# Side-chain replacements in a nanobody against an Archaeoglobus fulgidus protein

The target is an AMP-dependent synthetase/ligase domain-containing protein from Archaeoglobus fulgidus, and the sequence used may cover only one domain. The binder is a nanobody (VHH), numbered sequentially along its chain rather than by an antibody scheme.

Target sequence: MKYDLSIKKTLFFPLHAYSNKEIVYRDMHRYTYKRFYERLQRIASSLENIGAKGAKIAFIDWNTHQYLEGMFAIPMMGSILHCVNLRLAPEEIVYTMRYVEDDFVVIRDEFLPLAEKLAPHVPSVKGWIVTGDNVDTLKQI

Starting nanobody: QVQLVESGGGLVQAGGSLRLSCAASGFTSSFYIMYWYRQAPGKEREWVAAIYSLGGRIEYADSVKGRFTISRDNAKNTVYLQMNSLKPEDTAVYYCYVDSRGEYWGQGTQVTVSA

Structure prediction before any mutation:
């Protein structure tokens, strides 16, 4: 099953990723606001379909355009976004995820080995969803 | 199973107004985009307006800005196109279209604007 979950946004990432600012600006130049908003609808629909509307969603990614899109779509659909800090050690990530009691995790395909380490220790998580540049849509594992 | 039913088309004199409706049913998602398209005889189908359920964004083609207004009644699952200051060039079949885990078209409703 394919879920279309990608593409960009703008504006508030100064809080998250100084080093990734240029990637967001280039992605913004390529995308019209129309395409951006279209992709937000599809992301929200895909997350709703797997039961994540109103849920707590951890997001594990670089400051990519997929991350940007999640940062808009997830709150806009009435869900709670937990931006996971990749600089934390895995046990610290587990602590934050257990504290929040995340219901779902969206994780970039590059970090699937990390997901394997986290999964046994985060029992609140009902589903894992993969994103990435080579993933045309979200994949649930 | 998604169904779109347009209504409200008809014959009107230039400068007049019409209100089109698109009743939608069978959706499994709360997040979708509803569009109006139109097709004049011998021409390609062209986009007119869009309304986004997530965030409520609205967009218009340049040719209708200031004359047409798109709106939505969430309780009735119905999208409207209020068309004011109609011109003969607005004569077309108007189609409702939705993009929500698939592409769905209505049957169309004829709008004819006489000089």
């Amino acid at each position: 099953m394919k879920y279309d979950l990608s593409i960009k946004k703008t504006l508030f990432f100064p809080l998250h990723a100084y080093s990734n600012k240029e990637i967001v600006y280039r992605d913004m130049h390529r995308y019209t606001y129309k395409r951006f908003y279209e992709r937000l609808q599809r992301i929200a629909s895909s997350l709703e379909n797997i039961g994540a509307k109103g849920a707590k969603i951890a997001f594990i990614d670089w400051n990519t355009h997929q991350y940007l899109e999640g940062m808009f779509a997830i709150p806009m659909m009435g869900s709670i976004l937990h931006c996971v800090n990749l600089r934390l050690a895995p046990e610290e990530i587990v602590y934050t995820m257990r504290y929040v009691e995340d219901d779902f995790v969206v994780i970039r395909d590059e970090f699937l080995p990390l997901a394997e380490k986290l999964a046994p220790h985060v029992p609140s998580v009902k589903g894992w969803i993969v994103t990435g540049d080579n993933v045309d849509t979200l994949k649930q594992i | 199973q998604v169904q779109l039913v347009e209504s409200g088309g008809g014959l009107v004199q230039a400068g007049g107004s019409l209100r089109l409706s698109c009743a939608a049913s069978g959706f499994t998602s709360s997040f979708y985009i509803m569009y109006w398209y139109r097709q004049a005889p011998g021409k390609e189908r062209e986009w007119v307006a869009a309304i986004y359920s997530l965030g409520g964004r609205i967009e218009y083609a340049d040719s209708v800005k200031g004359r047409f207004t798109i709106s939505r009644d969430n309780a009735k699952n119905t999208v409207y196109l209020q068309m004011n200051s109609l011109k003969p060039e607005d004569t077309a079949v108007y189609y409702c279209y939705v993009d929500s885990r698939g592409e769905y078209w209505g049957q169309g409703t004829q709008v004819t604007v006489s000089a």

The site is mostly helical. It centres on the target's stretch from Tyr37 to Asn49, with Leu15, Met76, Met77 and the loop residue Lys53 nearby. All structures and binding changes here are computed, and none is measured. Each round modifies the current lead, initially the starting nanobody, and is compared with it.

## Round 1: Arg101Tyr

Swapping in Arg101Tyr is predicted to leave the nanobody a weaker binder. In CDR3, Arg101 lies against the target's Asn49 and hydrogen-bonds to it. The variant cannot be placed reliably, so its contacts are unknown, but a rigid ring may be unable to follow arginine's flexible reach. Arg101 stays.

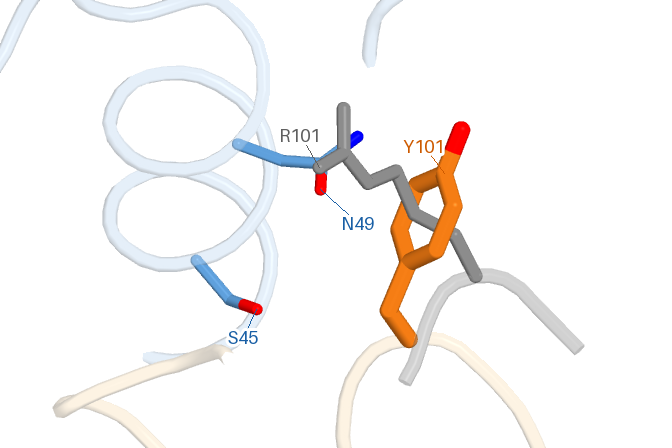
Arg101Tyr near target Ser45 and Asn49, with the old side chain gray, the new one orange and target residues blue. Here and below, any dashes link polar atoms that lie close in one sampled model; the text goes by what most predictions agree on, which may be fewer bonds.

## Round 2: Tyr52Met

With Tyr52Met, predicted binding goes down. Tyr52, in CDR2, rests on the target's Tyr37, Glu38 and Gln41. Methionine yields no dependable complex, perhaps because it lacks the broad, flat face that covers this part of the helix. The replacement is dropped.

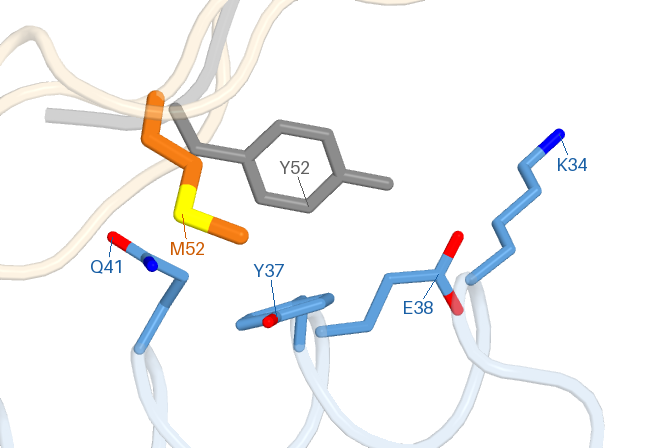
Tyr52Met laid onto the earlier pose, with target Lys34, Tyr37, Glu38 and Gln41.

## Round 3: Ser30Trp

The complex bearing Ser30Trp is predicted to be looser than that of the current lead. Ser30, in CDR1, hydrogen-bonds to the target's Glu48 through both backbone and side chain. Tryptophan leaves the binding mode uncertain. Its bulk and the missing hydroxyl plausibly disrupt this close polar pairing, and serine is retained.

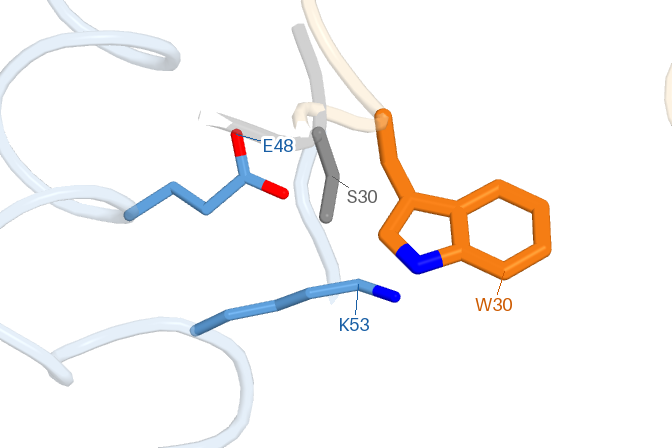
Ser30Trp beside target Glu48 and Lys53.

## Round 4: Leu54Phe

The computed consequence of Leu54Phe for complex formation is a loss. Leu54, in CDR2, fits among the target's Leu40, Gln41, Ala44, Met76 and Met77, and its backbone hydrogen-bonds to Gln41. No reliable arrangement emerges with phenylalanine, suggesting that this largely nonpolar pocket is selective about shape. Leucine stays.

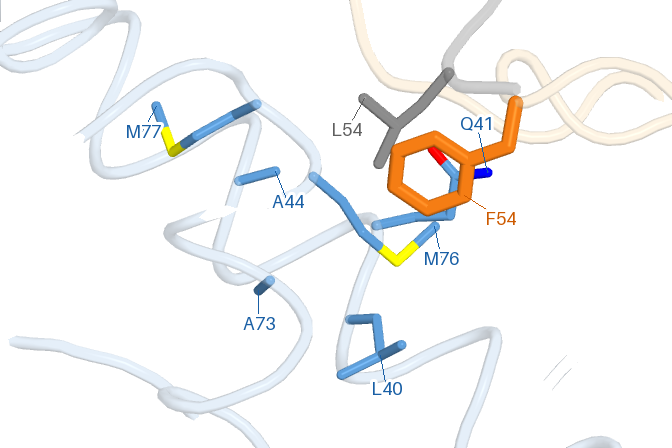
Leu54Phe among target Leu40, Gln41, Ala44, Met76 and Met77.

## Round 5: Ser29His and Phe31Leu

Introducing Ser29His and Phe31Leu is expected to weaken the binder. In CDR1, Ser29 hydrogen-bonds to the target's Ser45 and Glu48, while Phe31 lies across Ala44, Ser45, Glu48, Lys53 and Met77. The variant's position is unresolved. Histidine may crowd the polar contacts, or leucine may cover too little surface, but the effects cannot be separated. Neither is kept.

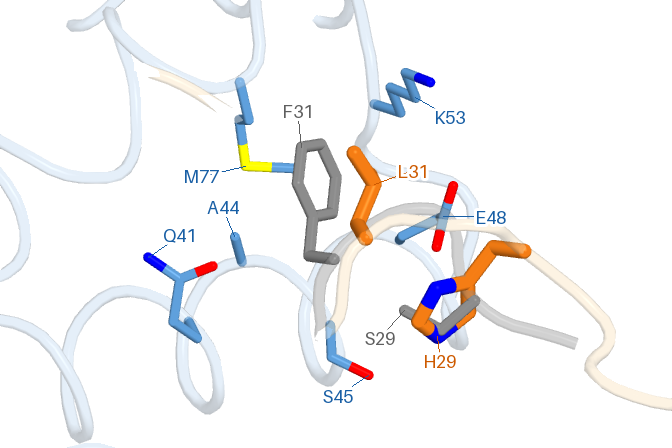
Ser29His and Phe31Leu laid onto the earlier pose, with target Ala44, Ser45, Glu48, Lys53 and Met77.

## Round 6: Tyr52Asp

When Tyr52Asp is made, modelled binding falls. No trustworthy pose replaces the one in which the binder's ring meets target Tyr37, Glu38 and Gln41. Aspartate, like methionine, removes the aromatic surface, and it may also be repelled by Glu38. The current lead is unchanged.

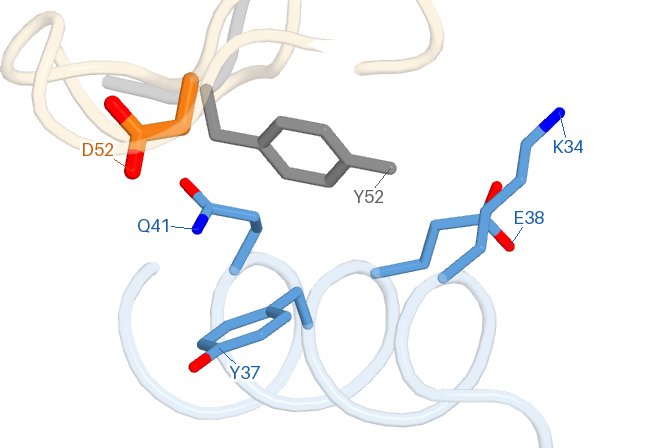
Tyr52Asp laid onto the earlier pose, near target Lys34, Tyr37, Glu38 and Gln41.

## Round 7: Gly55Ile

The complex bearing Gly55Ile is predicted to be tighter than that of the current lead. Gly55, in CDR2, only grazes the target's Met76, whereas isoleucine settles against both Met76 and Tyr37. The gain probably comes from covering this nonpolar patch.

Elsewhere, binder Tyr32 gains a backbone hydrogen bond to target Gln41, Ser100 hydrogen-bonds to Ser45, and Arg101 leans on Ser45. Binder Tyr52 loses its packing with Glu38 and Gln41. This variant becomes the current lead.

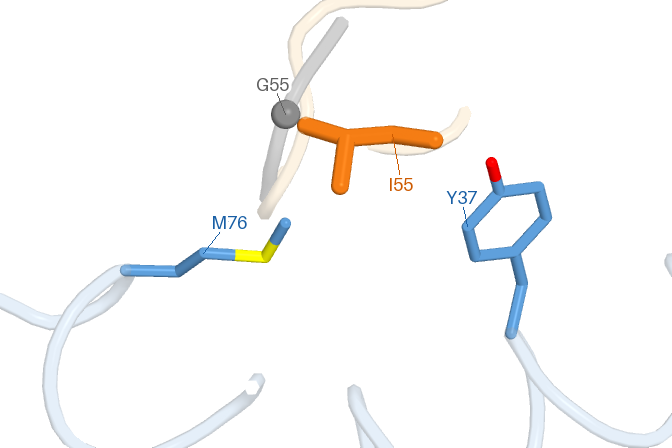
Gly55Ile beside target Tyr37 and Met76.

## Round 8: Phe31Ile and Leu54Arg

For Phe31Ile with Leu54Arg, the computed consequence is a large loss. Binder Phe31 and Leu54 both contact the target's Ala44 and Met77, and with both replaced no credible complex is found. Losing the ring and putting a charge into a nonpolar pocket could each be costly, though their shares are unknown. Both are discarded.

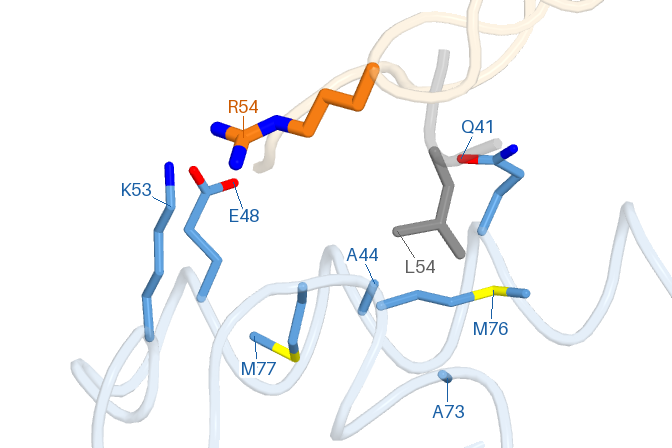
Leu54Arg laid onto the earlier pose, with target Gln41, Ala44, Met76 and Met77.

## Round 9: Leu54Ile

Swapping in Leu54Ile is predicted to give a weaker binder. The new side chain cannot be located with confidence in the pocket that leucine fills between target Leu40, Ala44, Met76 and Met77. Isoleucine has the same size but branches nearer the backbone, which again suggests that shape matters. Leu54 remains.

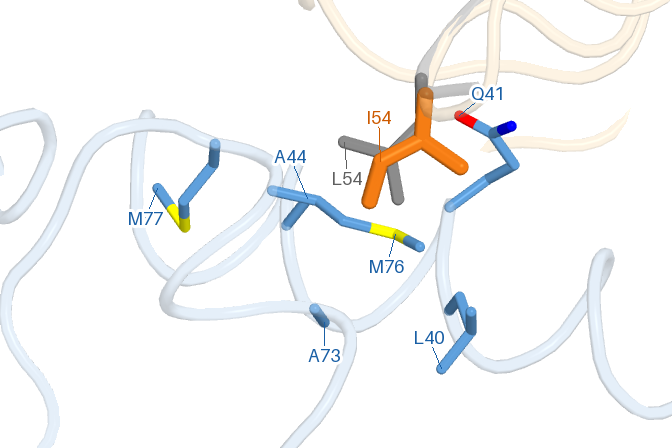
Leu54Ile laid onto the earlier pose, among target Leu40, Gln41, Ala44, Met76 and Met77.

## Round 10: Thr28Gly

With Thr28Gly, predicted binding stays about the same. Thr28, in CDR1, only brushes the target's Glu48, and glycine makes no lasting contact. Binder Tyr32 loses its backbone hydrogen bond to Gln41, and Tyr35 loses its bond to Glu38, with little net effect. Position 28 appears peripheral, and the replacement is not carried forward.

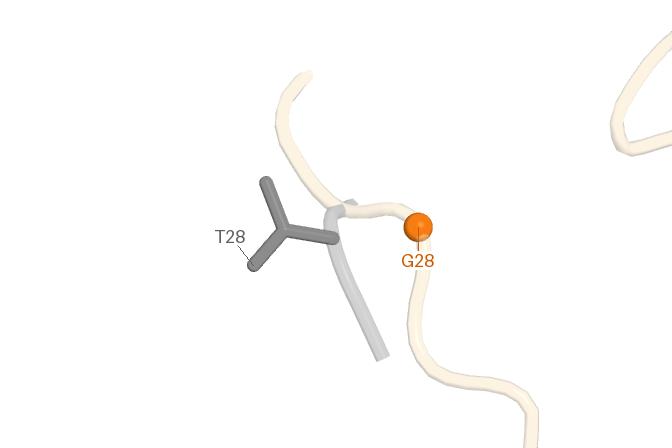
Thr28Gly with the old binder laid onto the new pose and no target residue close enough to draw.

## Round 11: Glu103Gly

The complex bearing Glu103Gly is expected to be tighter than that of the current lead. Glu103, in CDR3, forms a salt bridge with the target's Arg42, while glycine has no persistent contact. Binder Asp99 gains a backbone hydrogen bond to Gln41 as Tyr32 loses one.

These contacts do not clearly explain the gain. An exposed salt bridge can be worth little, and glycine may let the loop settle more favorably. The variant becomes the current lead.

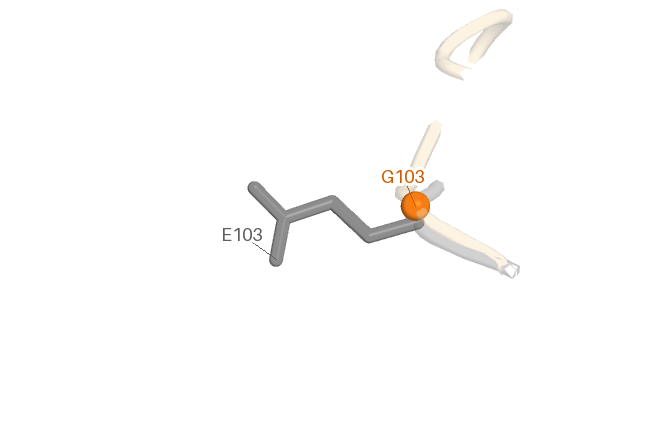
Glu103Gly with the old binder laid onto the new pose and no target residue within drawing range.

## Round 12: Tyr32Lys

The modelled consequence of Tyr32Lys is a large loss. Tyr32, in CDR1, makes only marginal contact with the target's Gln41, yet the lysine variant has no well-defined pose. So light a contact does not explain the drop, although a charge may be poorly tolerated here. The replacement is dropped.

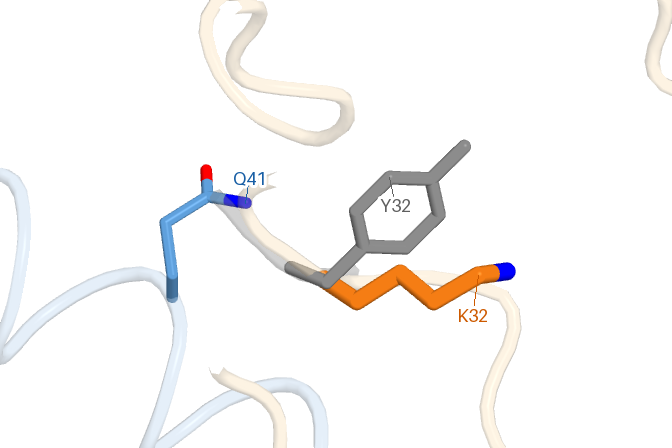
Tyr32Lys near target Gln41.

## Round 13: Ile55Met

Swapping in Ile55Met is predicted to leave a much weaker binder. Methionine meets the same target residues as isoleucine, Tyr37 and Met76, and binder Tyr32 regains its backbone hydrogen bond to Gln41. The contacts therefore do not account for the loss. A compact, branched side chain may fit more firmly than a flexible one. Ile55 stays.

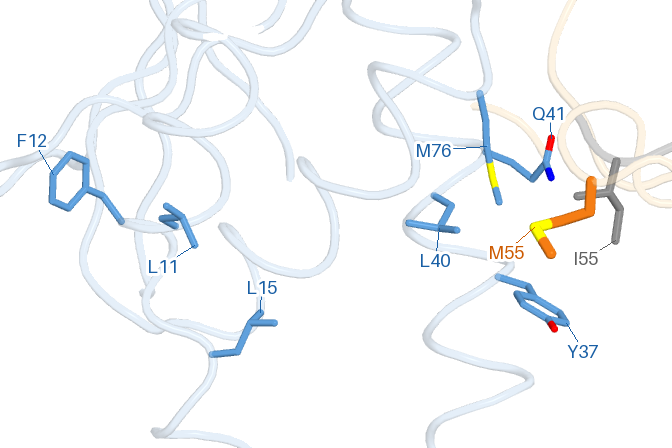
Ile55Met with target Leu15, Tyr37, Leu40 and Met76.

## Round 14: Ile55Ala

When Ile55Ala is made, predicted binding falls sharply. Alanine scarcely reaches the target's Tyr37 and Met76. Backbone hydrogen bonds to Gln41 appear from binder Tyr32 and Leu54, while that from Asp99 disappears. Together with glycine and methionine, this suggests that position 55 needs both enough bulk and a suitable shape. Isoleucine is retained.

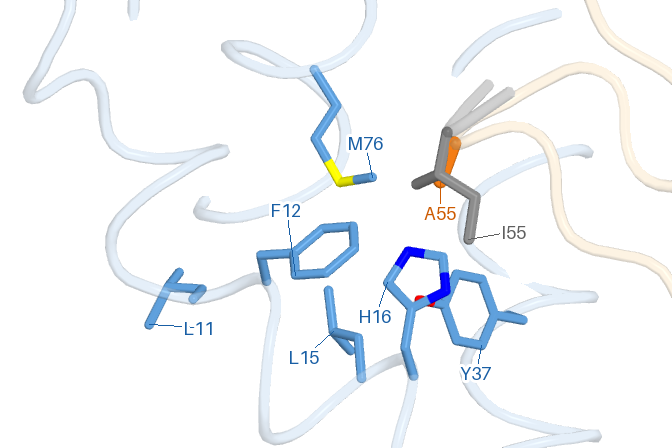
Ile55Ala with target Leu15, Tyr37 and Met76.

## Round 15: Tyr32Ser and Tyr35Lys

The complex bearing Tyr32Ser and Tyr35Lys is predicted to be tighter than that of the current lead. Ser32 lightly touches the target's Gln41, as tyrosine did, and also Ser45. At the end of CDR1, Tyr35 hydrogen-bonds to target Glu38, but Lys35 holds no steady contact.

Binder Ser29 now rests on Ser45 as Phe31 leaves it, and Tyr52 gains a backbone hydrogen bond to Tyr37. Ser100 now bonds to Ser45 through backbone. Removing the rings may let the loops reseat, and lysine may offer distant attraction to Glu38, but neither replacement can be credited alone. Both enter the current lead.

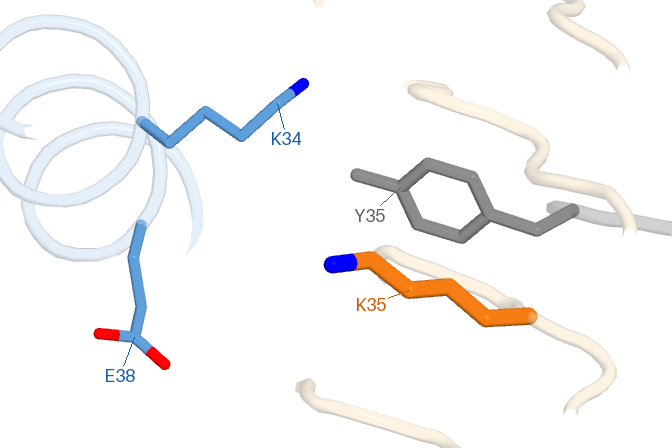
Tyr35Lys near target Lys34 and Glu38.

## Round 16: Ser29Thr and Ser32Asp

For Ser29Thr with Ser32Asp, the computed consequence is a large loss. Thr29 keeps serine's hydrogen bonds to the target's Ser45 and Glu48 and extends its packing to Glu48 and Asn49. Asp32 turns a light touch into a hydrogen bond with Ser45.

However, the binder shifts. Its Phe31 gains contacts with Gln41 and Ser45, and Tyr52 with Gln41. Target Tyr37 loses packing from Ile33 and backbone hydrogen bonds from Tyr52 and Leu54. The loosened hold on Tyr37 may outweigh the additions, though which replacement causes it is unknown. Neither is kept.

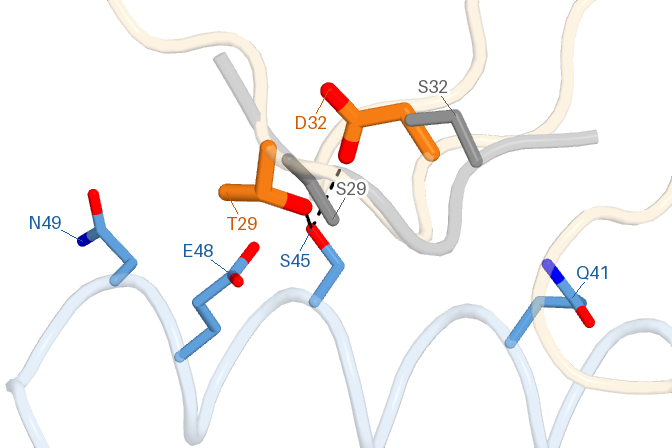
Ser29Thr and Ser32Asp with target Gln41, Ser45, Glu48 and Asn49.

## Round 17: Tyr52Arg

Swapping in Tyr52Arg is expected to give a far weaker binder. Tyr52 lies against the target's Tyr37 and forms a backbone hydrogen bond with it, whereas the arginine variant cannot be positioned reliably. Neutral, acidic and basic replacements all fare worse here, which points to the aromatic ring as the useful feature. Tyr52 stays.

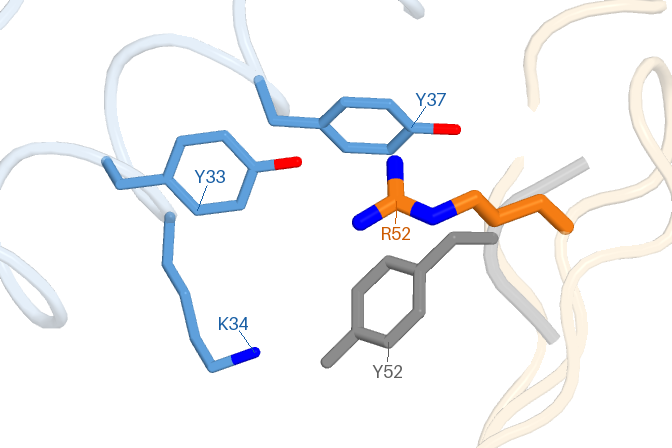
Tyr52Arg laid onto the earlier pose, with target Tyr33, Lys34 and Tyr37.

## The resulting design

The best design is the lead from round 15, carrying Tyr32Ser, Tyr35Lys, Gly55Ile and Glu103Gly. It is predicted to bind far better than the starting nanobody, and its modelled interface is moderately confident.

Final sequence: QVQLVESGGGLVQAGGSLRLSCAASGFTSSFSIMKWYRQAPGKEREWVAAIYSLIGRIEYADSVKGRFTISRDNAKNTVYLQMNSLKPEDTAVYYCYVDSRGGYWGQGTQVTVSA

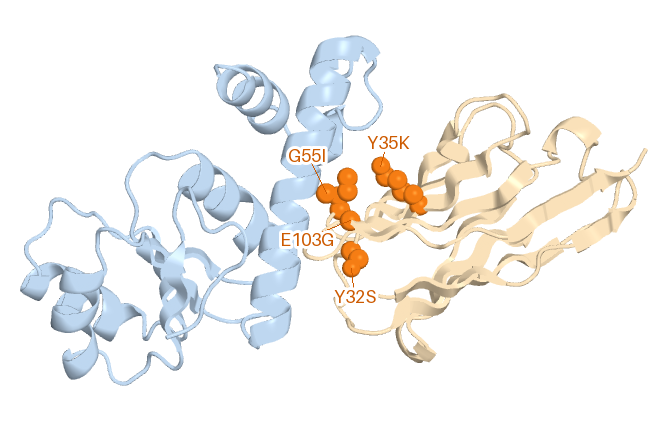
The final complex, with the target pale blue, the binder pale orange and side chains that differ from the start as orange spheres.

## What the predictions favor

The predictions favor a closely fitted CDR2 around the target's Tyr37 and Met76. That means an aromatic tyrosine at binder position 52, leucine in the pocket at 54 and a branched isoleucine at 55. Each also makes a backbone hydrogen bond with Tyr37, and binder Ile33 adds packing there.

In CDR1, they favor small hydroxyl side chains at 29 and 30, facing target Ser45 and Glu48, and phenylalanine at 31 over Ala44 and Met77. Positions 29 and 31 are varied only in pairs, so their requirements are less certain. In CDR3, Arg101 is preferred to tyrosine beside target Asn49. Binder Asp99, never varied, pairs with Arg42 despite lying near the like-charged Glu38.

Not every polar contact needs preserving: the models prefer glycine to a salt-bridging glutamate at 103, and Ser32 with Lys35 to the original tyrosines. They disfavor removing the ring at 52, reshaping 54, shortening or unbranching 55, adding bulk at 30 and, more tentatively, placing a charge at 32. Extra contacts are also best avoided when they appear to come at the cost of the hold on the target's Tyr37.